# A nanobody against a Planctomycetota anti-sigma factor antagonist

Target, an anti-sigma factor antagonist from Planctomycetota (possibly a single domain): MSKDRRIDIEEIGAVTVVRLLEKKILDEANIEALGQELYALVDKDGRRKVVLDFKAVEYLSSAALGKLVSLEKKMNLAKGKLVLCNIRKDIYEVFKLLQLGKVLTICSDLDEALGKF

Starting nanobody (VHH): EVQLVESGGGVVQPGGSLRLSCAASGFTSSIEFMYWYRQAAGIERELIAAIWTDGITHYVDSVKGRFTISRDNSENTMYLQMNSLRAEDTGLYYCARFSISGTAILSPPNLYASWGQGTLVTVSS

Predicted starting complex, target first:
């Protein structure tokens, strides 16, 4: 049994779908732990096709954003692909203002995200 | 309020180089996203390069391999090294800084944006 579950992992074909389970991703210690769990998917588990599903996430702090960009870098170095989906509209507006669509692949839903592989 | 001051623009021949600087006053502890934008005559301002807090960079295809964005956090200054300049690189170059407190919820009202006045780059034969 892992520590407090922050994610749920499902394999759909060759794609690893990571569902973020927490409604609020705000606390610094929690964000650090989440980041480490996500990095381990690439570094230890060797996952190369990853979707992050934000369907449950209503609040995301700016600190979590740094973890997402770092995960993208890690995936690129490993020659993998990271796709994000189901991002709440007001959070997505910040991503647009920051031009993050130029770094991150962002889809509206899981079906579209799976289609990117 | 954060003030951004660009410098380093000028007139250069095709194939030449320029280095732009963007000096920022203000916060050093927020999450920051710094950008270079370019505006050519008759065209809307376009993003050309970005550098994020962890030093991760992005370039649009038209400048990739020719331009290098960097930052010096100790001097709170961002740079754009422009090599192999072409006539189509002529334009007004703006730096922009978008910042948000590390503890803030990601929401449009919590994002702060600052723009410089621009520095002119002219590439002419």
């Amino acid at each position: 049994m892992s520590k407090d579950r922050r994610i749920d992992i499902e394999e759909i074909g060759a794609v690893t779908v990571v569902r973020l389970l927490e409604k609020k991703i705000l606390d610094e210690a929690n964000i650090e732990a989440l980041g480490q769990e996500l990095y381990a998917l690439v570094d230890k588990d060797g996952r190369r096709k990853v979707v992050l599903d934000f369907k449950a996430v209503e609040y995301l702090s700016s600190a979590a954003l740094g973890k997402l960009v770092s995960l993208e870098k890690k995936m690129n170095l490993a020659k993998g692909k990271l796709v994000l989906c189901n991002i709440r509209k007001d959070i997505y507006e910040v991503f647009k203002l920051l031009q993050l669509g130029k770094v991150l692949t962002i889809c509206s839903d899981l079906d579209e995200a799976l289609g990117k592989f | 309020e954060v003030q951004l001051v660009e410098s380093g623009g000028g007139v250069v021949q095709p194939g030449g180089s320029l280095r732009l600087s963007c000096a920022a006053s203000g916060f050093t502890s927020s999450i920051e996203f710094m950008y270079w934008y370019r505006q050519a005559a008759g065209i809307e301002r376009e993003l050309i390069a970005a550098i994020w807090t962890d030093g991760i960079t992005h370039y649009v295809d038209s400048v990739k391999g020719r331009f290098t964005i960097s930052r010096d956090n100790s001097e709170n200054t961002m740079y754009l090294q422009m090599n192999s300049l072409r006539a189509e690189d002529t334009g007004l170059y703006y730096c922009a800084r978008f910042s948000i407190s590390g503890t803030a919820i990601l929401s449009p009202p919590n994002l702060y944006a600052s723009w410089g006045q621009g520095t002119l780059v002219t590439v002419s034969s």

The site was mostly helical. Its hydrophobic residues included target Leu65, Val69, Val94, Leu97, Leu98 and Val103, with the Tyr59–Ser61 loop and Ser62 alongside. The binder's CDR3 ran from that loop to target Leu98, CDR1 reached target Ser62, Leu65, Leu98 and Gln99, and CDR2 lay around target Val69 and Lys102. Numbering is sequential along each chain and follows no antibody scheme.

All structures and binding outcomes here were computed, and none was measured. A script chose the substitutions, and each candidate was built from, and compared with, the best design so far.

## CDR3 and CDR1 around target Ser62

Binding-wise, the candidate with Ala104Val and Leu106Ala was predicted to be severely impaired, and it was dropped. Binder Leu106 had made a main-chain hydrogen bond with target Leu60 and nestled against target Leu65, Ile91 and Val94. The variant could not be placed reliably. Alanine probably left that hydrophobic patch uncovered, though valine may also have disturbed the backbone bond between binder position 104 and target Ser62.

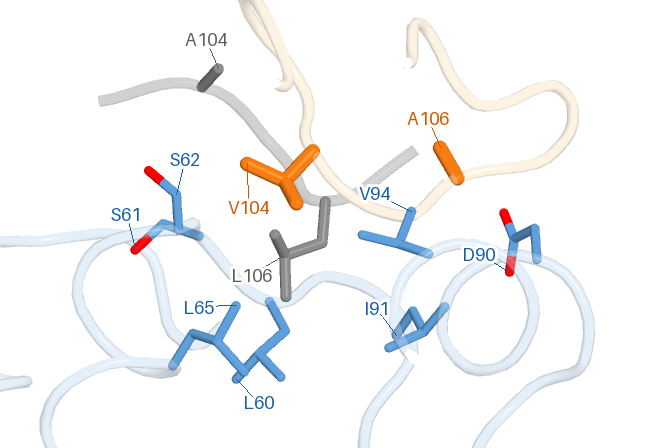
Leu106Ala and Ala104Val overlaid on the earlier pose near target Leu60, Ser62, Leu65 and Val94, with old side chains gray, new ones orange and target residues blue. Only one of the repeated predictions is pictured each time, with dashes for its possible hydrogen bonds; only those that persist from model to model count as bonds in the text.

For Phe98Tyr with Gly102Ser, the predicted call was enhanced binding, and both were carried forward. Binder position 98 still rested on target Leu98, and the backbone at 102 still bonded to target Ser62, so the contacts did not explain the gain. Serine is less flexible than glycine and may have steadied the loop.

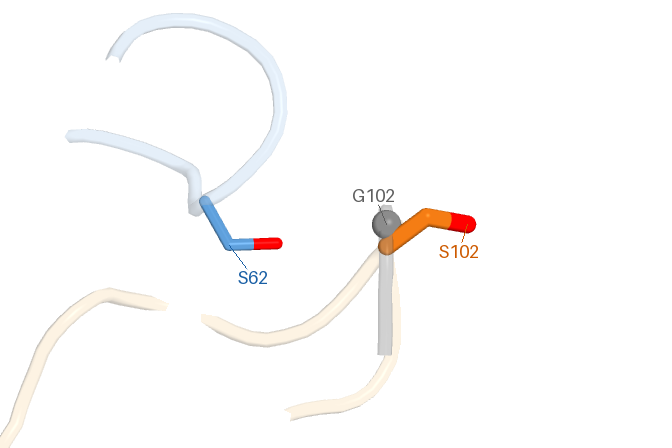
Gly102Ser beside target Ser62.

When Ile31Asn and Ala104Leu went into the binder, modelled affinity fell, and neither was kept. Binder Ile31 had touched target Ser62 and Ala63, whereas asparagine reached only Ser62. Leucine at 104 lost alanine's main-chain bond to target Ser62 and only grazed the surface, suggesting that bulk fitted poorly there. A new backbone bond from binder Ser102 to target Ser61 evidently did not compensate.

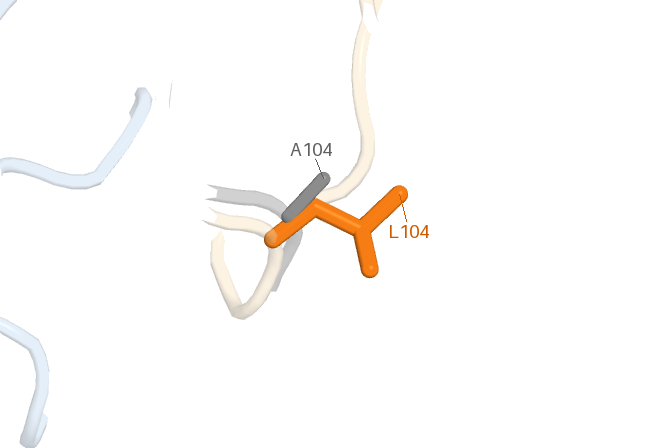
Ala104Leu, with no target residue near enough to be drawn.

The Ile31Pro and Tyr98Ala candidate was greatly impaired in predicted binding and was set aside. The original residues had covered target Ser62, Ala63 and Leu98, but no dependable structure emerged for their replacements. Proline could have distorted CDR1, and alanine removed a ring from the hydrophobic surface. Either might have been responsible.

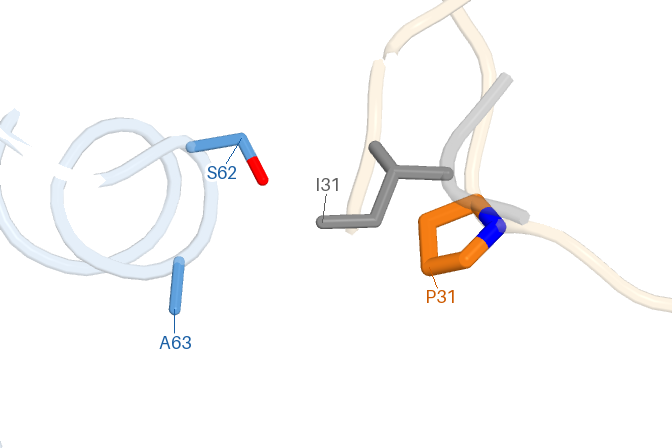
Ile31Pro superimposed on the earlier pose, with target Ser62 and Ala63.

Ser102Val with Thr103Leu drew a prediction of sharply reduced binding and was not retained. Binder Ser102 had bonded to target Ser62 through its backbone, while binder Thr103 hardly met the target. The new binding geometry was uncertain. Valine branches close to the main chain and may have disfavored the loop shape needed for that bond.

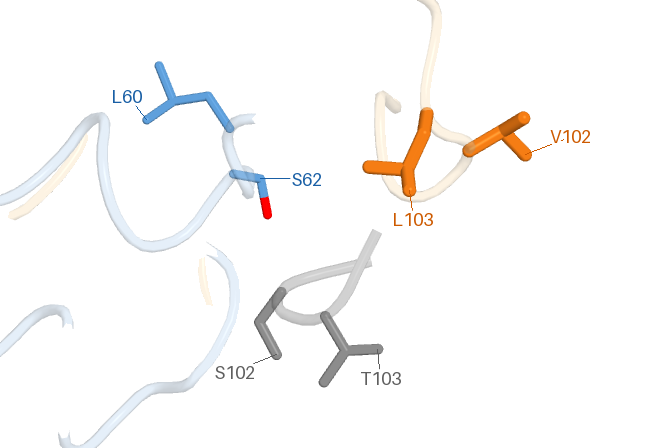
Thr103Leu and Ser102Val laid over the earlier pose, near target Leu60 and Ser62.

## CDR2 and CDR3 along target Asp90 to Val103

With His58Asp and Tyr98Trp in the binder, expected affinity dropped, and the pair was discarded. Binder His58 had leaned on target Lys102. Aspartate, despite its complementary charge, scarcely reached that lysine. Tryptophan touched target Leu97 as well as Leu98, but binder Tyr35 lost its packing against Leu98, so the larger ring may have crowded a neighbor.

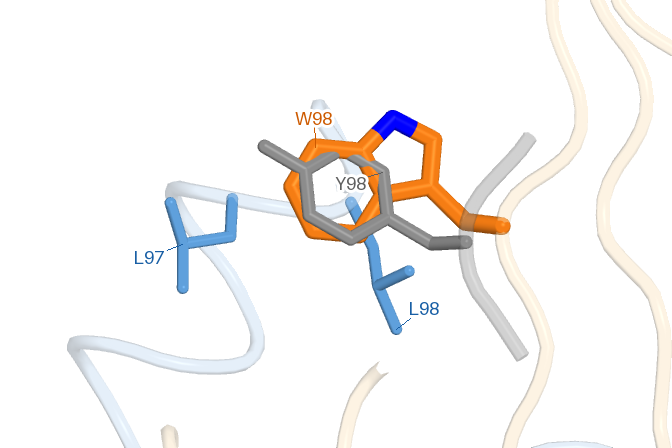
Tyr98Trp with target Leu97 and Leu98.

Binding-wise, the His58Gln and Ser102Leu candidate was computed to be impaired, and it went no further. Glutamine stayed against target Lys102, bonded to its backbone and reached target Val103. Leucine preserved the backbone bond to target Ser62 and added contact with target Ala63. These richer contacts did not account for the decline.

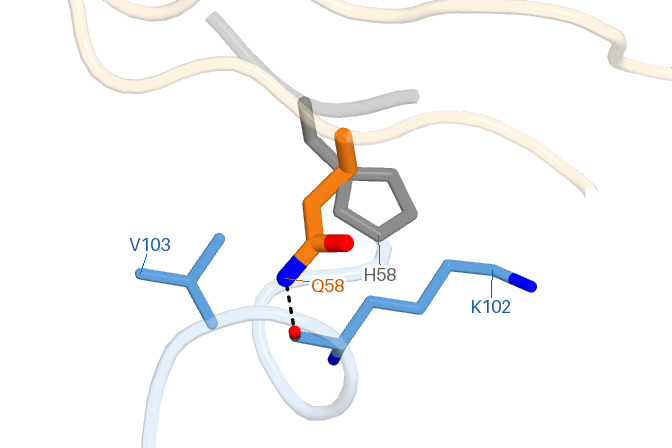
His58Gln with target Lys102 and Val103.

For Trp52Ser with Tyr98Ala, the prediction was much weaker binding, and both were rejected. Binder Trp52 had bonded to the backbone of target Leu98 and covered target Leu100 and Val103, while binder Tyr98 lay against Leu98. No trustworthy placement was found afterward. Removing both rings probably stripped too much cover from this hydrophobic stretch.

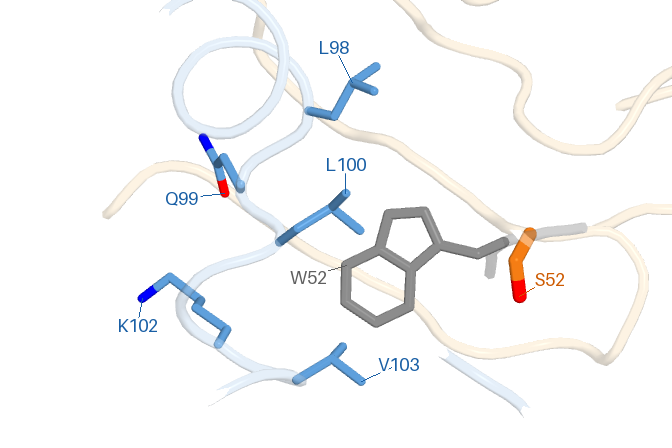
Trp52Ser with target Leu98, Gln99, Leu100, Lys102 and Val103.

When Tyr98Val and Ser107Asn were introduced, predicted affinity fell steeply, and neither stayed. Valine still met target Leu98, and asparagine gained a hydrogen bond to target Asp90, which serine had only brushed. The contacts left so large a loss unexplained, although a ring at binder position 98 may help support CDR3 itself.

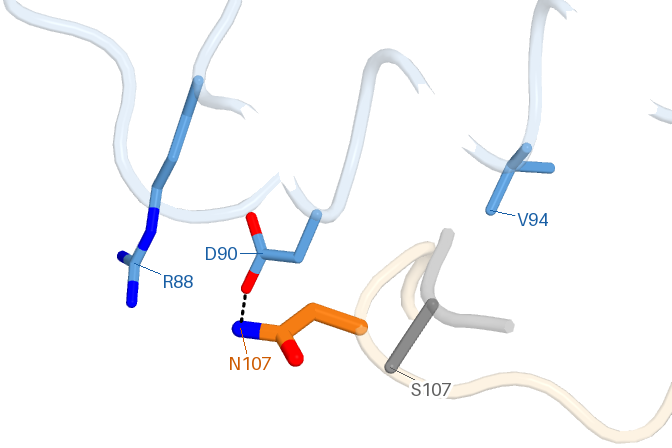
Ser107Asn near target Arg88, Asp90 and Val94.

The candidate carrying Pro108Thr and Leu111Val was impaired in modelled binding and was dropped. Proline had lain against target Asp90, Glu93 and Val94, whereas threonine merely skimmed Val94. The shorter valine at 111 kept target Leu97 and Leu98 but lost Val94. Contacts elsewhere came and went, yet thinner coverage of target Val94 was a plausible cause.

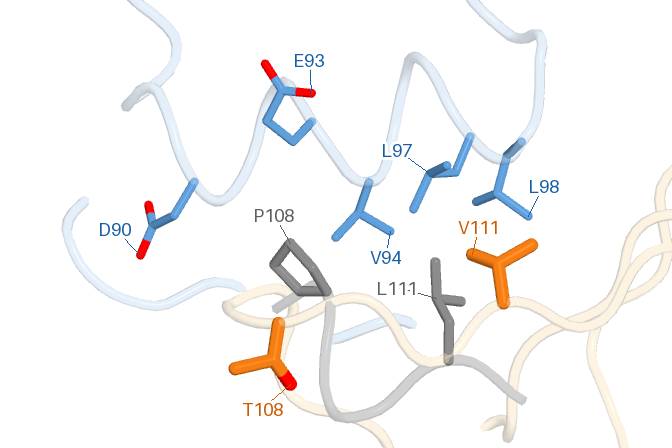
Leu111Val and Pro108Thr with target Asp90, Glu93, Val94, Leu97 and Leu98.

Trp52Ser, His58Trp and Ile100Arg together were predicted to reduce binding greatly, and none was adopted. The replaced residues had contacted target Leu100 and Val103, target Lys102, and target Ser62, respectively. Their successors could not be positioned with confidence. Serine at 52 again accompanied a large loss, consistent with a need for hydrophobic bulk, but it was never tested alone.

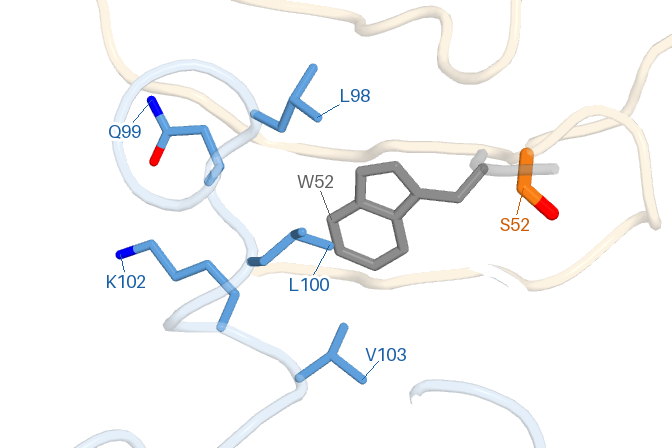
Trp52Ser mapped onto the earlier pose, near target Leu98, Leu100 and Val103.

With Ile56Met and His58Tyr, computed affinity rose, and this candidate became the best design so far. Isoleucine had been touching only target Val69. The longer, flexible methionine also reached target Glu72, Lys73 and Val103, while tyrosine maintained contact with target Lys102 and binder Trp52 picked up target Gln99. Both new side chains could plausibly lie along the nonpolar stems of charged residues, though their contributions were not separated.

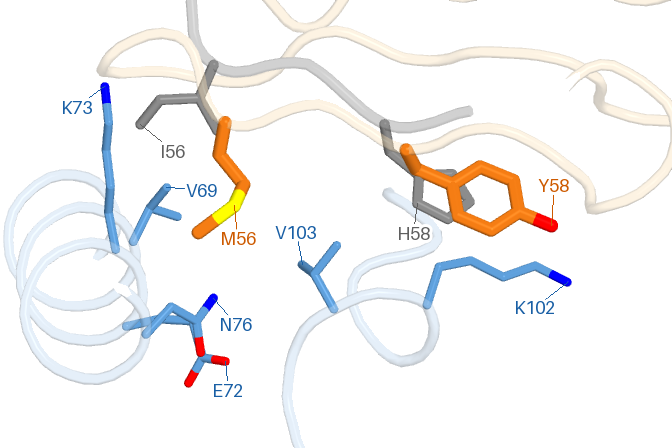
Ile56Met and His58Tyr with target Val69, Glu72, Lys73, Lys102 and Val103.

## The loops around target Leu98 and its flanking surfaces

Binding-wise, the Thr53Gln and Leu111Tyr candidate was predicted to be impaired, and it was left behind. Glutamine lost threonine's faint contact with target Gly66 and Val69. Tyrosine kept target Val94 and bonded to target Ser62, but gave up target Leu97 and Leu98. Binder Ile100 and Ser102 also lost their contacts with Ser62. New backbone bonds nearby apparently did not repay the lost packing.

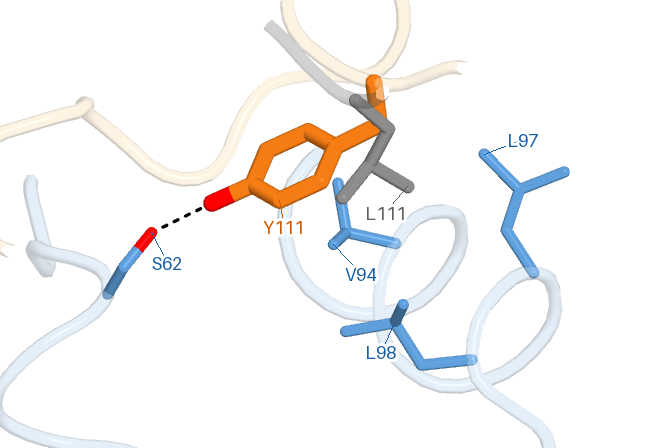
Leu111Tyr with target Ser62, Val94, Leu97 and Leu98.

For Trp52Ile with Leu111Met, the predicted call was essentially no change in binding, so the best design so far stood. Isoleucine exchanged tryptophan's hydrogen bond and packing for contact with target Val69, while methionine covered the same residues as leucine. Binder Asp54 and Ser102 gained contacts with target Lys73 and Ala63, respectively. In this setting, neither a ring nor a hydrogen bond at 52 seemed essential.

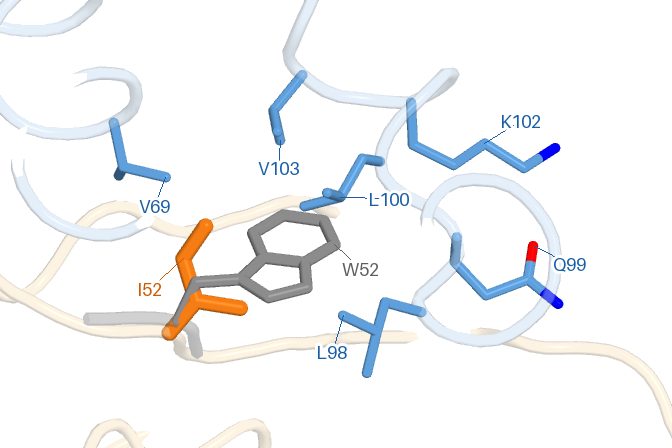
Trp52Ile with target Val69, Leu98, Gln99, Leu100 and Val103.

When Thr53Val and Tyr98Phe went in, expected affinity roughly held, and they were not taken forward. Valine settled more closely on target Gly66 and Val69, and phenylalanine remained on target Leu98. Meanwhile, binder Tyr35 lost target Gln99 and binder Leu111 lost target Val94. The hydroxyl at binder position 98 looked dispensable, although opposing effects may have cancelled.

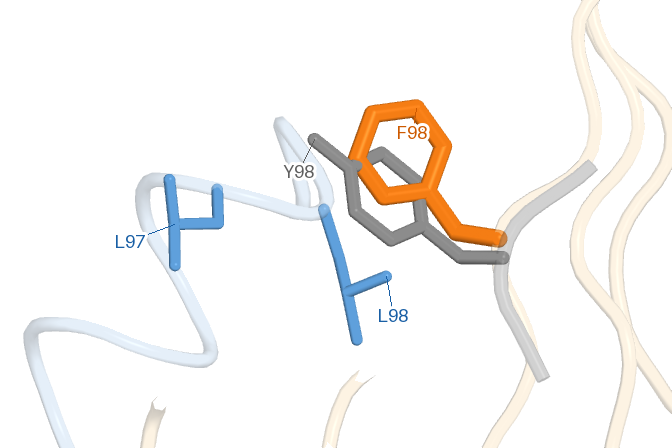
Tyr98Phe beside target Leu97 and Leu98.

The Tyr35Met and Ile105Tyr candidate was heavily impaired in computed binding and was discarded. Methionine still touched target Leu98 but lost tyrosine's hydrogen bond to that residue's backbone and its contact with target Gln99. Binder position 105 stayed against target Tyr59. The whole nanobody shifted, drawing binder Phe33 off target Leu65. The missing bond may have helped fix its orientation, or the added bulk at 105 may have displaced it.

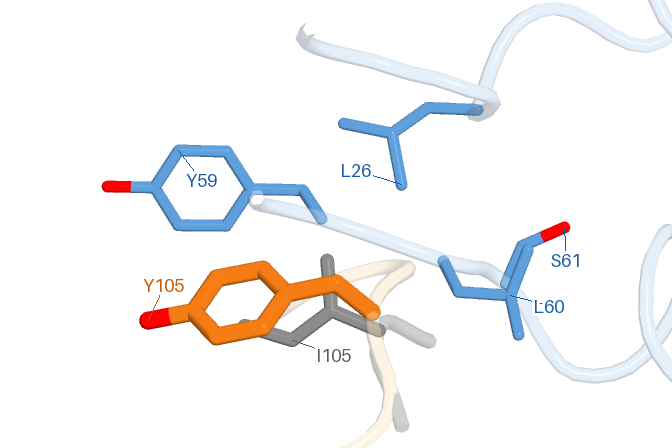
Ile105Tyr near target Leu26, Tyr59, Leu60 and Ser61.

Trp52Tyr, Ile100Leu and Ser107Thr drew a prediction of enhanced binding, and all three were kept. Tyrosine preserved the packing on target Leu100 and Val103 and bonded to the backbones of target Leu98 and Gln99, where tryptophan had bonded only to Leu98. Binder position 100 still met target Ser62, position 107 remained peripheral, and binder Ser102 gained a main-chain bond with target Ala63. The added hydrogen bonding may have helped, but no substitution could be credited individually.

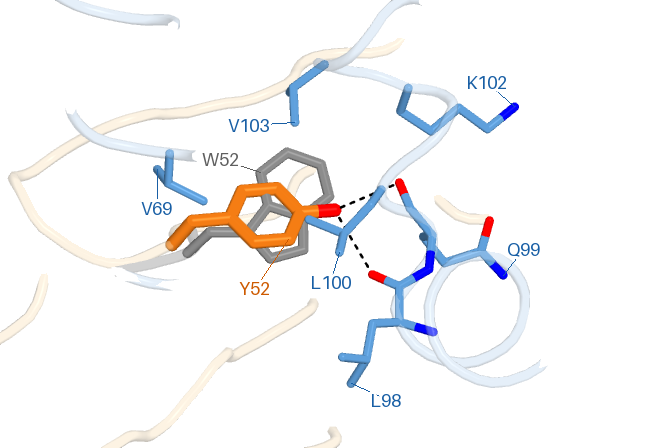
Trp52Tyr with target Val69, Leu98, Gln99, Leu100 and Val103.

Once Tyr35His and Thr107Leu were put into the binder, modelled affinity fell, and neither was retained. Histidine reproduced tyrosine's contacts with target Leu98 and Gln99, and leucine reached target Asp90. However, binder Tyr52 lost its bond to target Leu98, and binder Leu111 slipped off target Val94. Those indirect losses, or placing a nonpolar side chain beside aspartate, could explain the result.

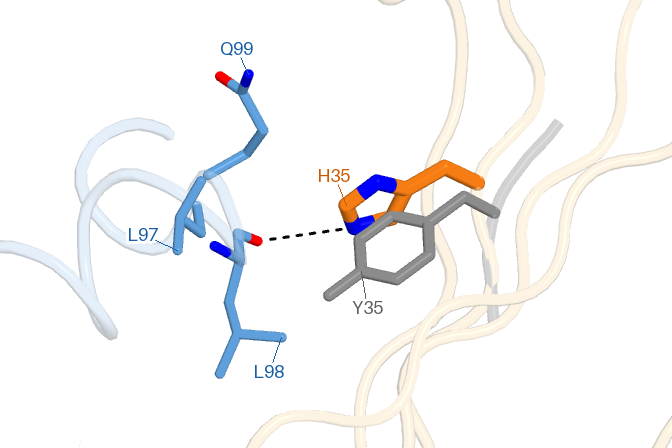
Tyr35His with target Leu97, Leu98 and Gln99.

## The interface as a whole

The best design overall carried Trp52Tyr, Ile56Met, His58Tyr, Phe98Tyr, Ile100Leu, Gly102Ser and Ser107Thr. It was predicted to bind far better than the starting nanobody, and its interface was modelled with confidence.

Final sequence: EVQLVESGGGVVQPGGSLRLSCAASGFTSSIEFMYWYRQAAGIERELIAAIYTDGMTYYVDSVKGRFTISRDNSENTMYLQMNSLRAEDTGLYYCARYSLSSTAILTPPNLYASWGQGTLVTVSS

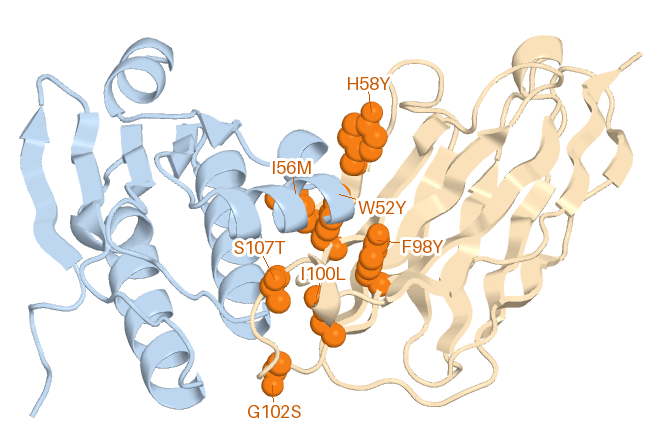
The final complex, with the target pale blue, the binder pale orange and side chains that differ from the start as orange spheres.

The predictions favored hydrophobic cover from target Leu65 across Val94, Leu97 and Leu98, supplied by binder Phe33, Leu106, Pro108, leucine or methionine at 111, and tyrosine or phenylalanine at 98. Near target Leu60, Ser62 and Ala63, they favored hydrogen bonds from the CDR3 backbone, with small side chains such as serine at 102 and alanine at 104. Binder Tyr35 and Tyr52 combined packing with bonds to the target backbone at Leu98 and Gln99, although isoleucine was tolerated at 52. Binder Met56 and Tyr58 covered the edge around target Val69, Lys73 and Lys102.

The predictions argued against shrinking binder positions 52, 98 or 106 to small residues, adding bulk at 102 or 104, replacing Tyr35, or uncovering the helix bearing target Val94 and Leu98. Extra contacts alone did not ensure a better prediction. Because every candidate combined substitutions, these preferences for individual positions remain inferences.